The target is the molybdopterin synthase catalytic subunit from Alphaproteobacteria.

Target sequence: MQPIIRLGGDTLDLQSLNRLVGHDPACGAVATFAGHVRASSDLTALELIHHPVLTERALERIGATAMTQFSLQALLIAHRYGRMPVGEPIVYIAATAAHRRAALDAVSFTIDVLKTEAPFWKREWRGENAVWIEPTSADQTASEQWMETTP

Starting minibinder: DPDDTPEERAAVRALENSDSPAARSLRRVFREFRENPIAEGASPDELRAMRAQAGKNARIAVENGLI

Here is the predicted structure of the unmutated complex.
Amino acid sequence: MQPIIRLGGDTLDLQSLNRLVGHDPACGAVATFAGHVRASSDLTALELIHHPVLTERALERIGATAMTQFSLQALLIAHRYGRMPVGEPIVYIAATAAHRRAALDAVSFTIDVLKTEAPFWKREWRGENAVWIEPTSADQTASEQWMETTP
Amino acid sequence: DPDDTPEERAAVRALENSDSPAARSLRRVFREFRENPIAEGASPDELRAMRAQAGKNARIAVENGLI
């Protein structure tokens, strides 16, 4: 089963995305994560810029790895790009598996790896002013720990 | 960029030397950041952030077979 990848510039509809995952009666666990633009100081928006072909390819690879490593039945990765006001969703991940540990670990793996391997340039807006943001070393460490167990 | 890992530096070189449509498209995106008016007036810290992500994105492109 291939992961479901949704990459777009429009506001994420989390309810509609959740329905795409589907439910197999044989799978007792569904785990989800939603990331939103967090309020901080006078931040008004987060903006993510990317090369569309590269990003889709990277997300597909991350999803395929998670599907295999955690024996998932289904995985959805929906990621927004562009300018996103504070409070709006950035990313939604849903994983289904036979048991909760696999589903929960897959979501954790996916979000940690996305933070370092999704190829976004990131900037923060404060009204009309924008500032480019550097990737953090904490994100890199979390991603590398998962990568030790992946081919 | 002097803060790039060896892998990132190698990937940037691969991007610069590739004639593929994907490499040309990716170089256009990188160039737009450095030459686009939005990038004008960027502070030294902002330029560092842009370059750090560019190196990382080049590595990701190599690892995903795009270049």

All structures and binding effects described here, however plausible, were computed rather than measured.

The first candidate made the changes F33E and N64D. In the binder, F33 on helix 2 lay against target I49, W121 and W132, while N64 on helix 3 touched target R57 and made a backbone hydrogen bond to it. The candidate ranked far worse, so the starting design remained the template, the best so far and the base for further changes. No reliable complex emerged. Placing a charge among three hydrophobic side chains was probably costly, though N64D may have contributed.

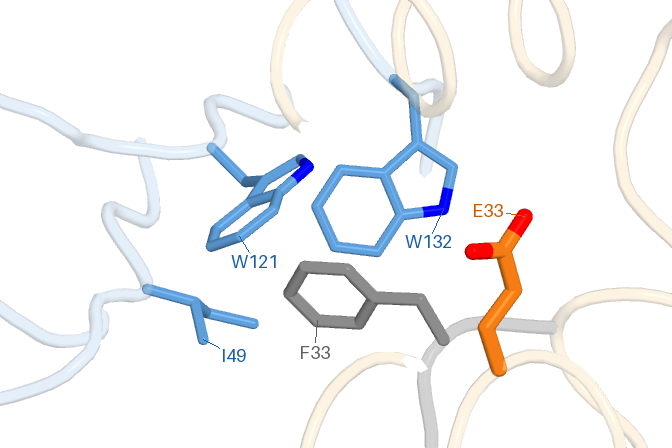
F33E laid onto the earlier pose beside target I49, W121 and W132, with the old side chain gray, the new one orange and the target blue. Each close-up shows one of several predicted models, with close polar atoms joined by dashes; the description keeps to bonds found in a majority of the models.

Next came R48E and A52T on helix 3, where R48 grazed target E134 and A52 rested against it. Computed binding went down sharply, and the model could not place the binder with confidence. A new negative charge near the target's glutamate may have caused repulsion.

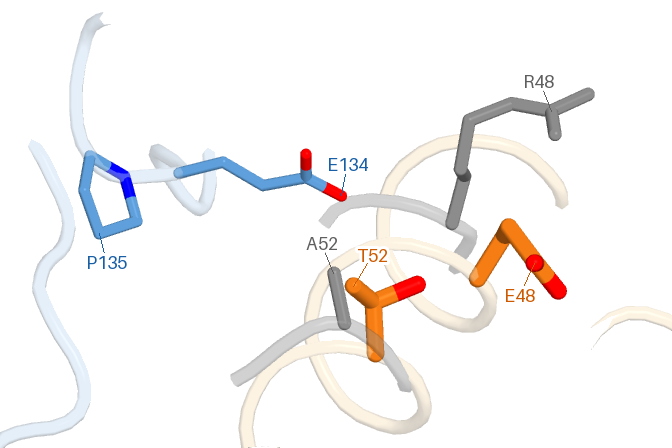
A52T and R48E near target E134 and P135.

Another candidate combined F30Y and F33L on helix 2 with M50L on helix 3. F30 touched target W121, F33 met the target's I49, W121 and W132 cluster, and M50 lay on W132 with a backbone hydrogen bond to W121. This candidate was predicted to bind better and became the template. All three replacements kept those contacts. Binder L26 gained target W121 and binder L66 gained V53, while hydrogen bonds from binder E46 and K56 to target W132 and Q140 disappeared. The new side chains may have fitted the tryptophans more comfortably, but none can be credited alone.

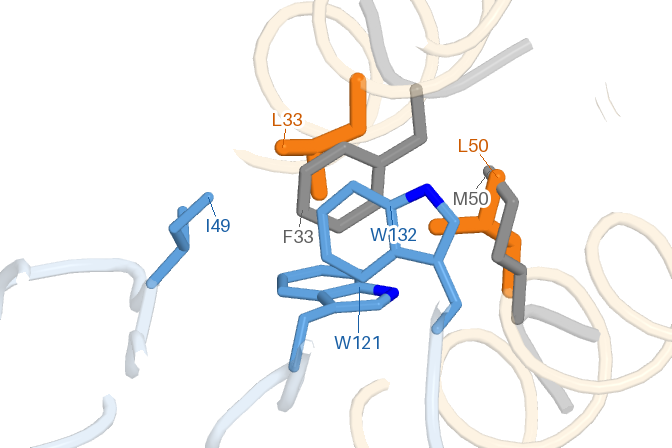
F33L and M50L with target I49, W121 and W132.

L33R and R48G altered the leucine now sitting in that cluster and the arginine at the edge of target E134. The pair was far inferior by the score and gave no dependable pose. Burying arginine's charge in a hydrophobic patch was the likeliest problem.

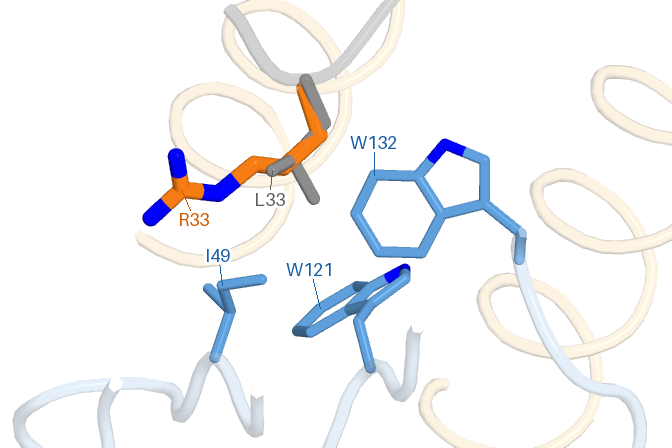
L33R with target I49, W121 and W132.

On helix 3, K56N and R59F replaced a lysine that touched target T116 and hydrogen-bonded to its backbone, and an arginine that formed a salt bridge with target E117. By the model, this candidate was much less likely to bind, and its placement was uncertain. Removing two positive charges together near an acidic residue may have hurt, as may the added ring.

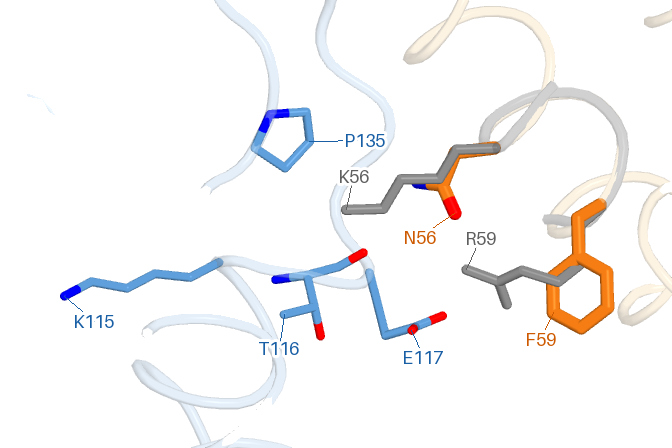
K56N and R59F laid onto the earlier pose near target K115, T116, E117 and P135.

E46N and Q53Y also fell on helix 3. E46 leaned on target V131, while Q53 lay against target F120 and W121 and hydrogen-bonded to the F120 backbone. The candidate ranked far worse, with no trustworthy structure to inspect. A rigid tyrosine ring may have been too bulky so close to the target's main chain.

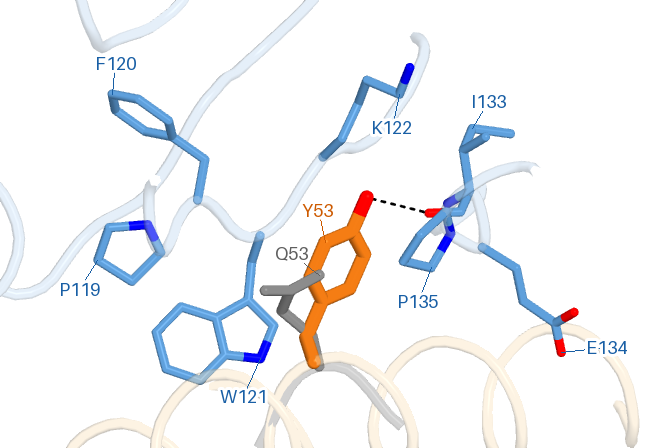
Q53Y among target residues including P119, F120, W121 and P135.

Q53F changed the same glutamine, now alongside N64E. In the template, N64 touched target R57, with a backbone hydrogen bond to it and another hydrogen bond to target R61. Computed binding fell steeply, and the model settled on no clear arrangement. The result again suggested crowding by a ring at binder position 53, although neither aromatic change was tested alone.

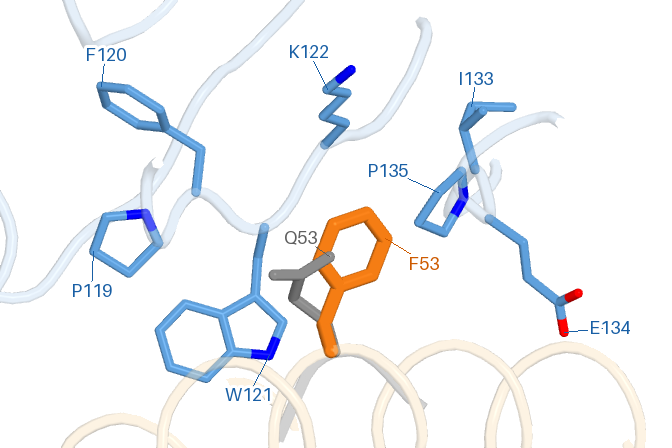
Q53F among target residues including P119, F120, W121 and P135.

S25T and A54G came next. S25 on helix 2 hydrogen-bonded to target H51, and A54 on helix 3 just brushed target W121. The candidate was predicted to bind far worse and lacked a convincing pose. Glycine's flexibility may have loosened helix 3, or threonine's extra methyl group may have fitted poorly beside the histidine.

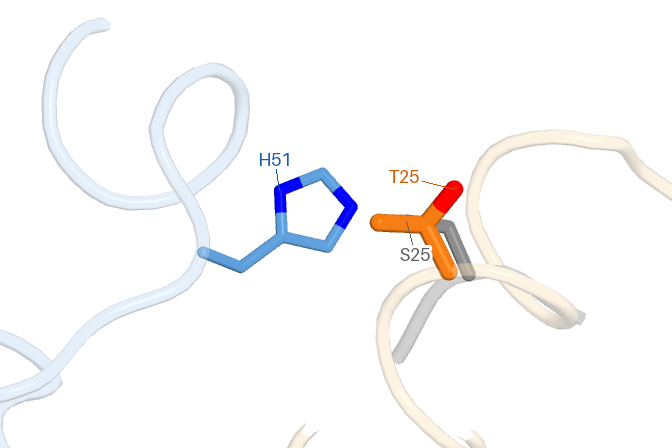
S25T beside target H51.

A52K and R59N replaced the alanine resting on target E134 and the arginine paired with target E117. This candidate was greatly inferior by the score, and its binding mode was unresolved. The contacts offered no clear explanation: one salt bridge partner was removed, but a lysine near a glutamate could in principle have supplied another.

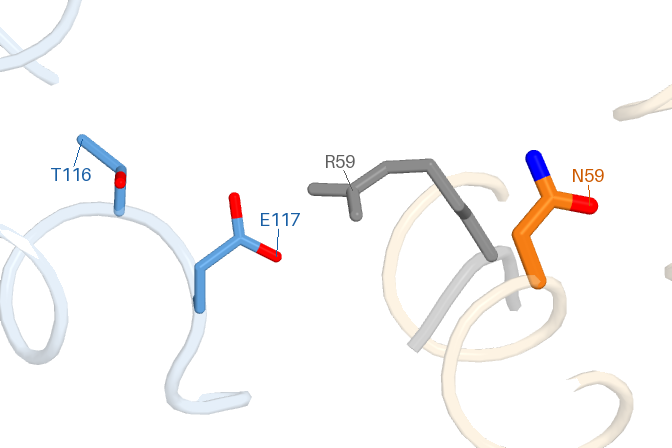
R59N near target T116 and E117.

On helix 2, A22G changed a residue that skimmed target H51, and L33E changed the leucine against target I49, W121 and W132. The pair ranked far worse and could not be positioned reliably. Every charged residue tried at binder position 33 had accompanied a large drop, suggesting a need for a hydrophobic side chain, though each came with a second change.

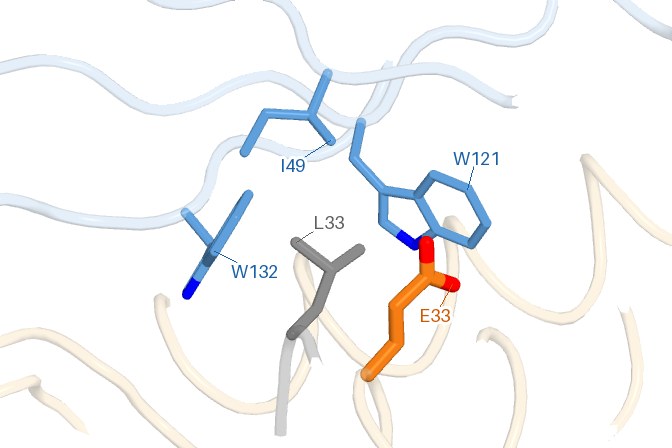
L33E laid onto the earlier pose with target I49, W121 and W132.

A52P, E63L and L66R were tried together. On helix 3, A52 touched target E134 and E63 sat near the like-charged target E117, while L66 in the following loop covered target V53 and L54. The model found binding much less likely and produced no credible complex. Proline probably disrupted the helix, and arginine may have been a poor partner for two hydrophobic residues.

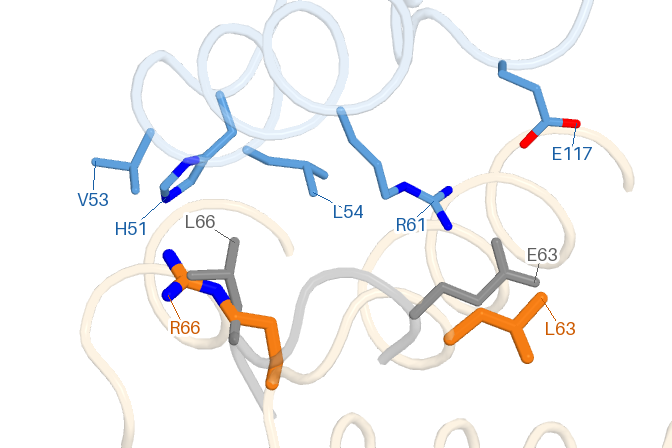
L66R and E63L laid onto the earlier pose near target H51, V53, L54, R61 and E117.

Another candidate paired I38E with N64L. I38 on helix 2 touched target W125 and A130, and N64 made its hydrogen bonds to target R57 and R61. Computed binding went up greatly, and both changes entered the template. L64 kept the backbone bond and nestled against target R57, A58 and R61, while E38 made no lasting contact. Binder E46 regained its hydrogen bond to target W132, and binder N57 shifted from W121 to L54. Binder L26 and A61 lost their contacts with target W121 and L54, respectively. Leucine plausibly suited the alanine and the carbon stems of the arginines on this target helix, although I38E may also have helped.

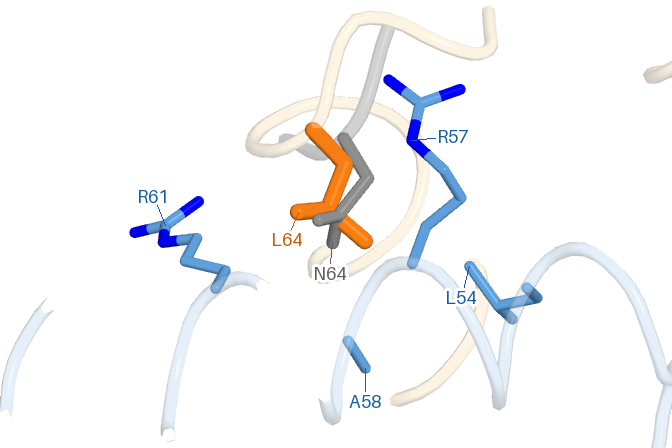
N64L with target L54, R57, A58 and R61.

A22F and A52I enlarged two alanines, the first barely reaching target H51 and the second resting on target E134. The candidate was superior by the score and became the template. F22 spread across target H51, V53 and L54, and I52 touched both E134 and P135. Binder R48 also formed a salt bridge with target E134, and binder L66 reached target R57. The larger side chains probably buried surface that the alanines had left exposed.

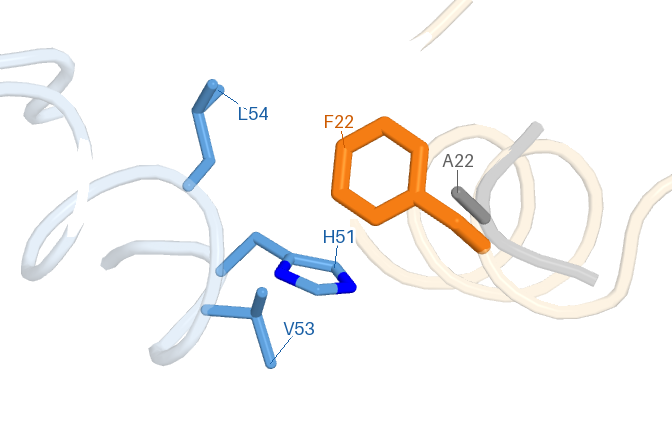
A22F with target H51, V53 and L54.

D4L, in an early loop, and P37A, on helix 2, changed residues with no consistent contact with the target. The candidate ranked better, and both changes were carried forward. L4 still made no regular contact, and A37 only grazed target W132. Binder E40 gained a salt bridge with target R123, but binder Q53 lost its hydrogen bond to F120, and binder I52 and A54 let go of P135 and W121. These contacts did not clearly explain the gain; removing a proline may have steadied helix 2.

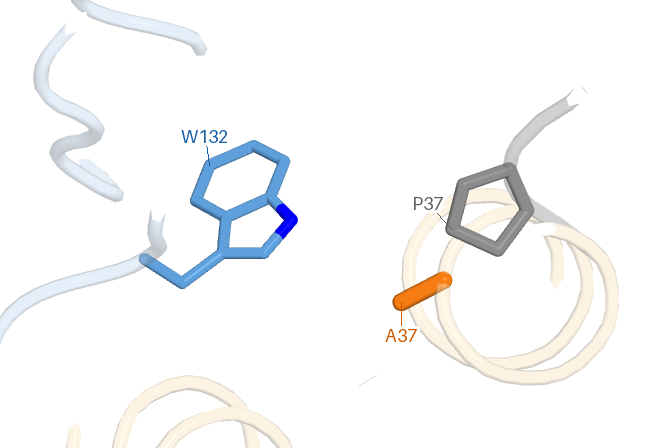
P37A beside target W132, with the old binder laid onto the new pose.

E46D and A49K faced the target strand carrying W132 and the loop after it. E46 touched target V131 and W132 and hydrogen-bonded to the W132 backbone, while A49 lay on target I133 and E134. Computed binding was about the same, so the template stayed. The shorter D46 kept only its packing against W132, but K49 hydrogen-bonded to that residue's backbone and reached target E134 and P135. Gains around the target's P135 may have offset lost contacts with its L54 and P119.

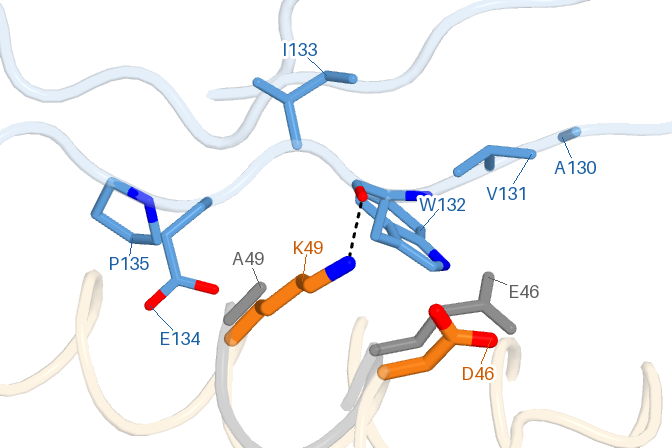
A49K and E46D along target A130 through P135.

E40A, R59A and I60L replaced the salt bridge partners of target R123 and E117, along with a helix 3 isoleucine that touched E117. The candidate ranked about level with the template and was not adopted. Both bridges vanished, and L60 lay against target L54 and P119 instead. Either the bridges contributed little, as is common for charges exposed to water, or the new hydrophobic contacts made up for them.

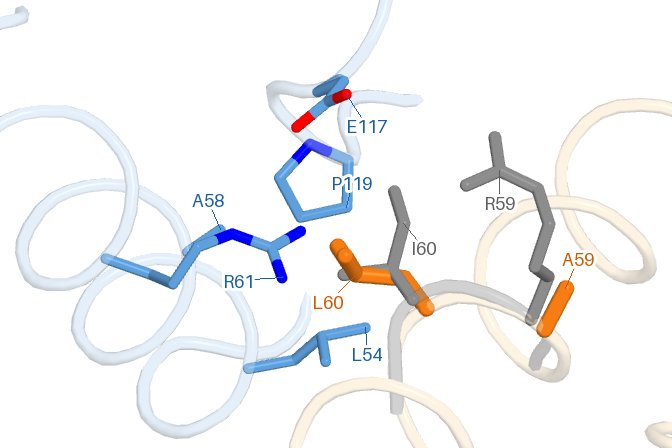
I60L and R59A near target L54, A58, R61, E117 and P119.

A49V and L64P changed the alanine on target I133 and E134 and the leucine on target R57, A58 and R61. This candidate was predicted to bind worse. V49 added a contact with target W132, but P64 touched only R61 and lost the backbone bond to R57. Binder N57 also lost its hydrogen bond to target P119, and binder L66 left target L54. Proline probably distorted the end of helix 3 while covering less of the target.

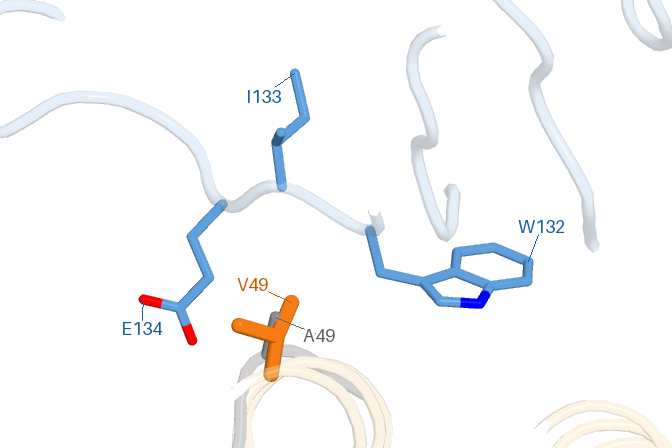
A49V with target W132, I133 and E134.

S25E and E63K replaced the serine that hydrogen-bonded to target H51 and the glutamate close to target E117. By the model, the candidate was about as likely to bind as the template, which was kept. E25 only brushed H51, and K63 made glancing contact with target R61 and E117, without a salt bridge. Relief of charge repulsion, plus new packing on target P119 and P135, may have balanced the missing hydrogen bond.

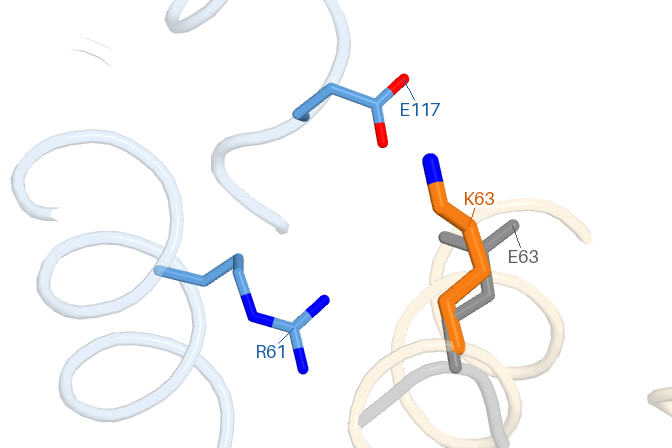
E63K near target R61 and E117.

V29Y, Q53V and L64D spanned both helices. V29 touched target W121, Q53 lay on target F120 and W121, and L64 covered target R57, A58 and R61. The candidate was inferior by the score. Y29 added target H50 and H51, hydrogen-bonding to the H50 backbone, V53 added target P119, and D64 formed salt bridges with both arginines but gave up A58 and the backbone bond. Meanwhile, binder S25, Y30 and L33 lost contacts with target H51, W121 and I49, respectively. The bulky tyrosine may have displaced its helix 2 neighbors, and the salt bridges may not have repaid the loss of leucine's packing.

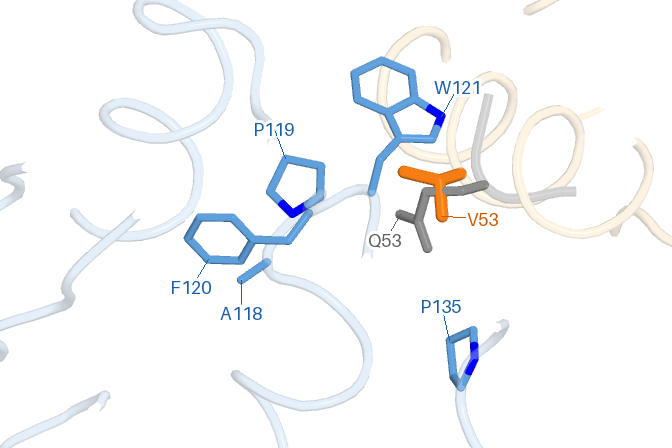
Q53V with target A118, P119, F120, W121 and P135.

The best design overall carried D4L, A22F, F30Y, F33L, P37A, I38E, M50L, A52I and N64L. It ranked far better than the start, and its interface was predicted with confidence.

Final sequence: DPDLTPEERAAVRALENSDSPFARSLRRVYRELRENAEAEGASPDELRALRIQAGKNARIAVELGLI

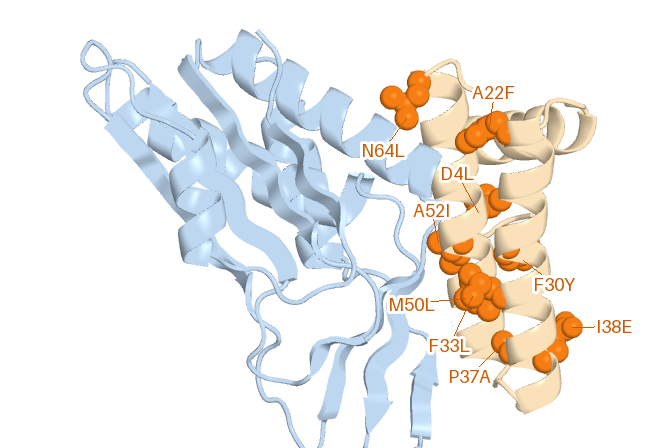
The final complex, with the target pale blue, the binder pale orange and side chains that differ from the start shown as orange spheres.

For this target, the predictions favored a hydrophobic center, with binder V29, Y30, L33 and L50 gathered around target W121, and the two leucines also covering W132. They favored more hydrophobic cover along the target's H51 to R61 stretch, supplied by a phenylalanine at binder position 22 and leucines at 26, 64 and 66, as well as an isoleucine at 52 against target E134. Binder S25, E46 and N57 provided hydrogen bonds, though these and the salt bridges from E40 and R59 could be traded for other contacts at little predicted cost.

The predictions disfavored candidates with a charge at binder position 33, an aromatic ring in place of Q53, an acidic residue at 64, or proline or glycine in helix 3. Because every candidate carried several changes, each preference remains an inference. Together they suggest covering the target's nonpolar surface, including the stems of its arginines, from well-formed helices before adding charge pairs.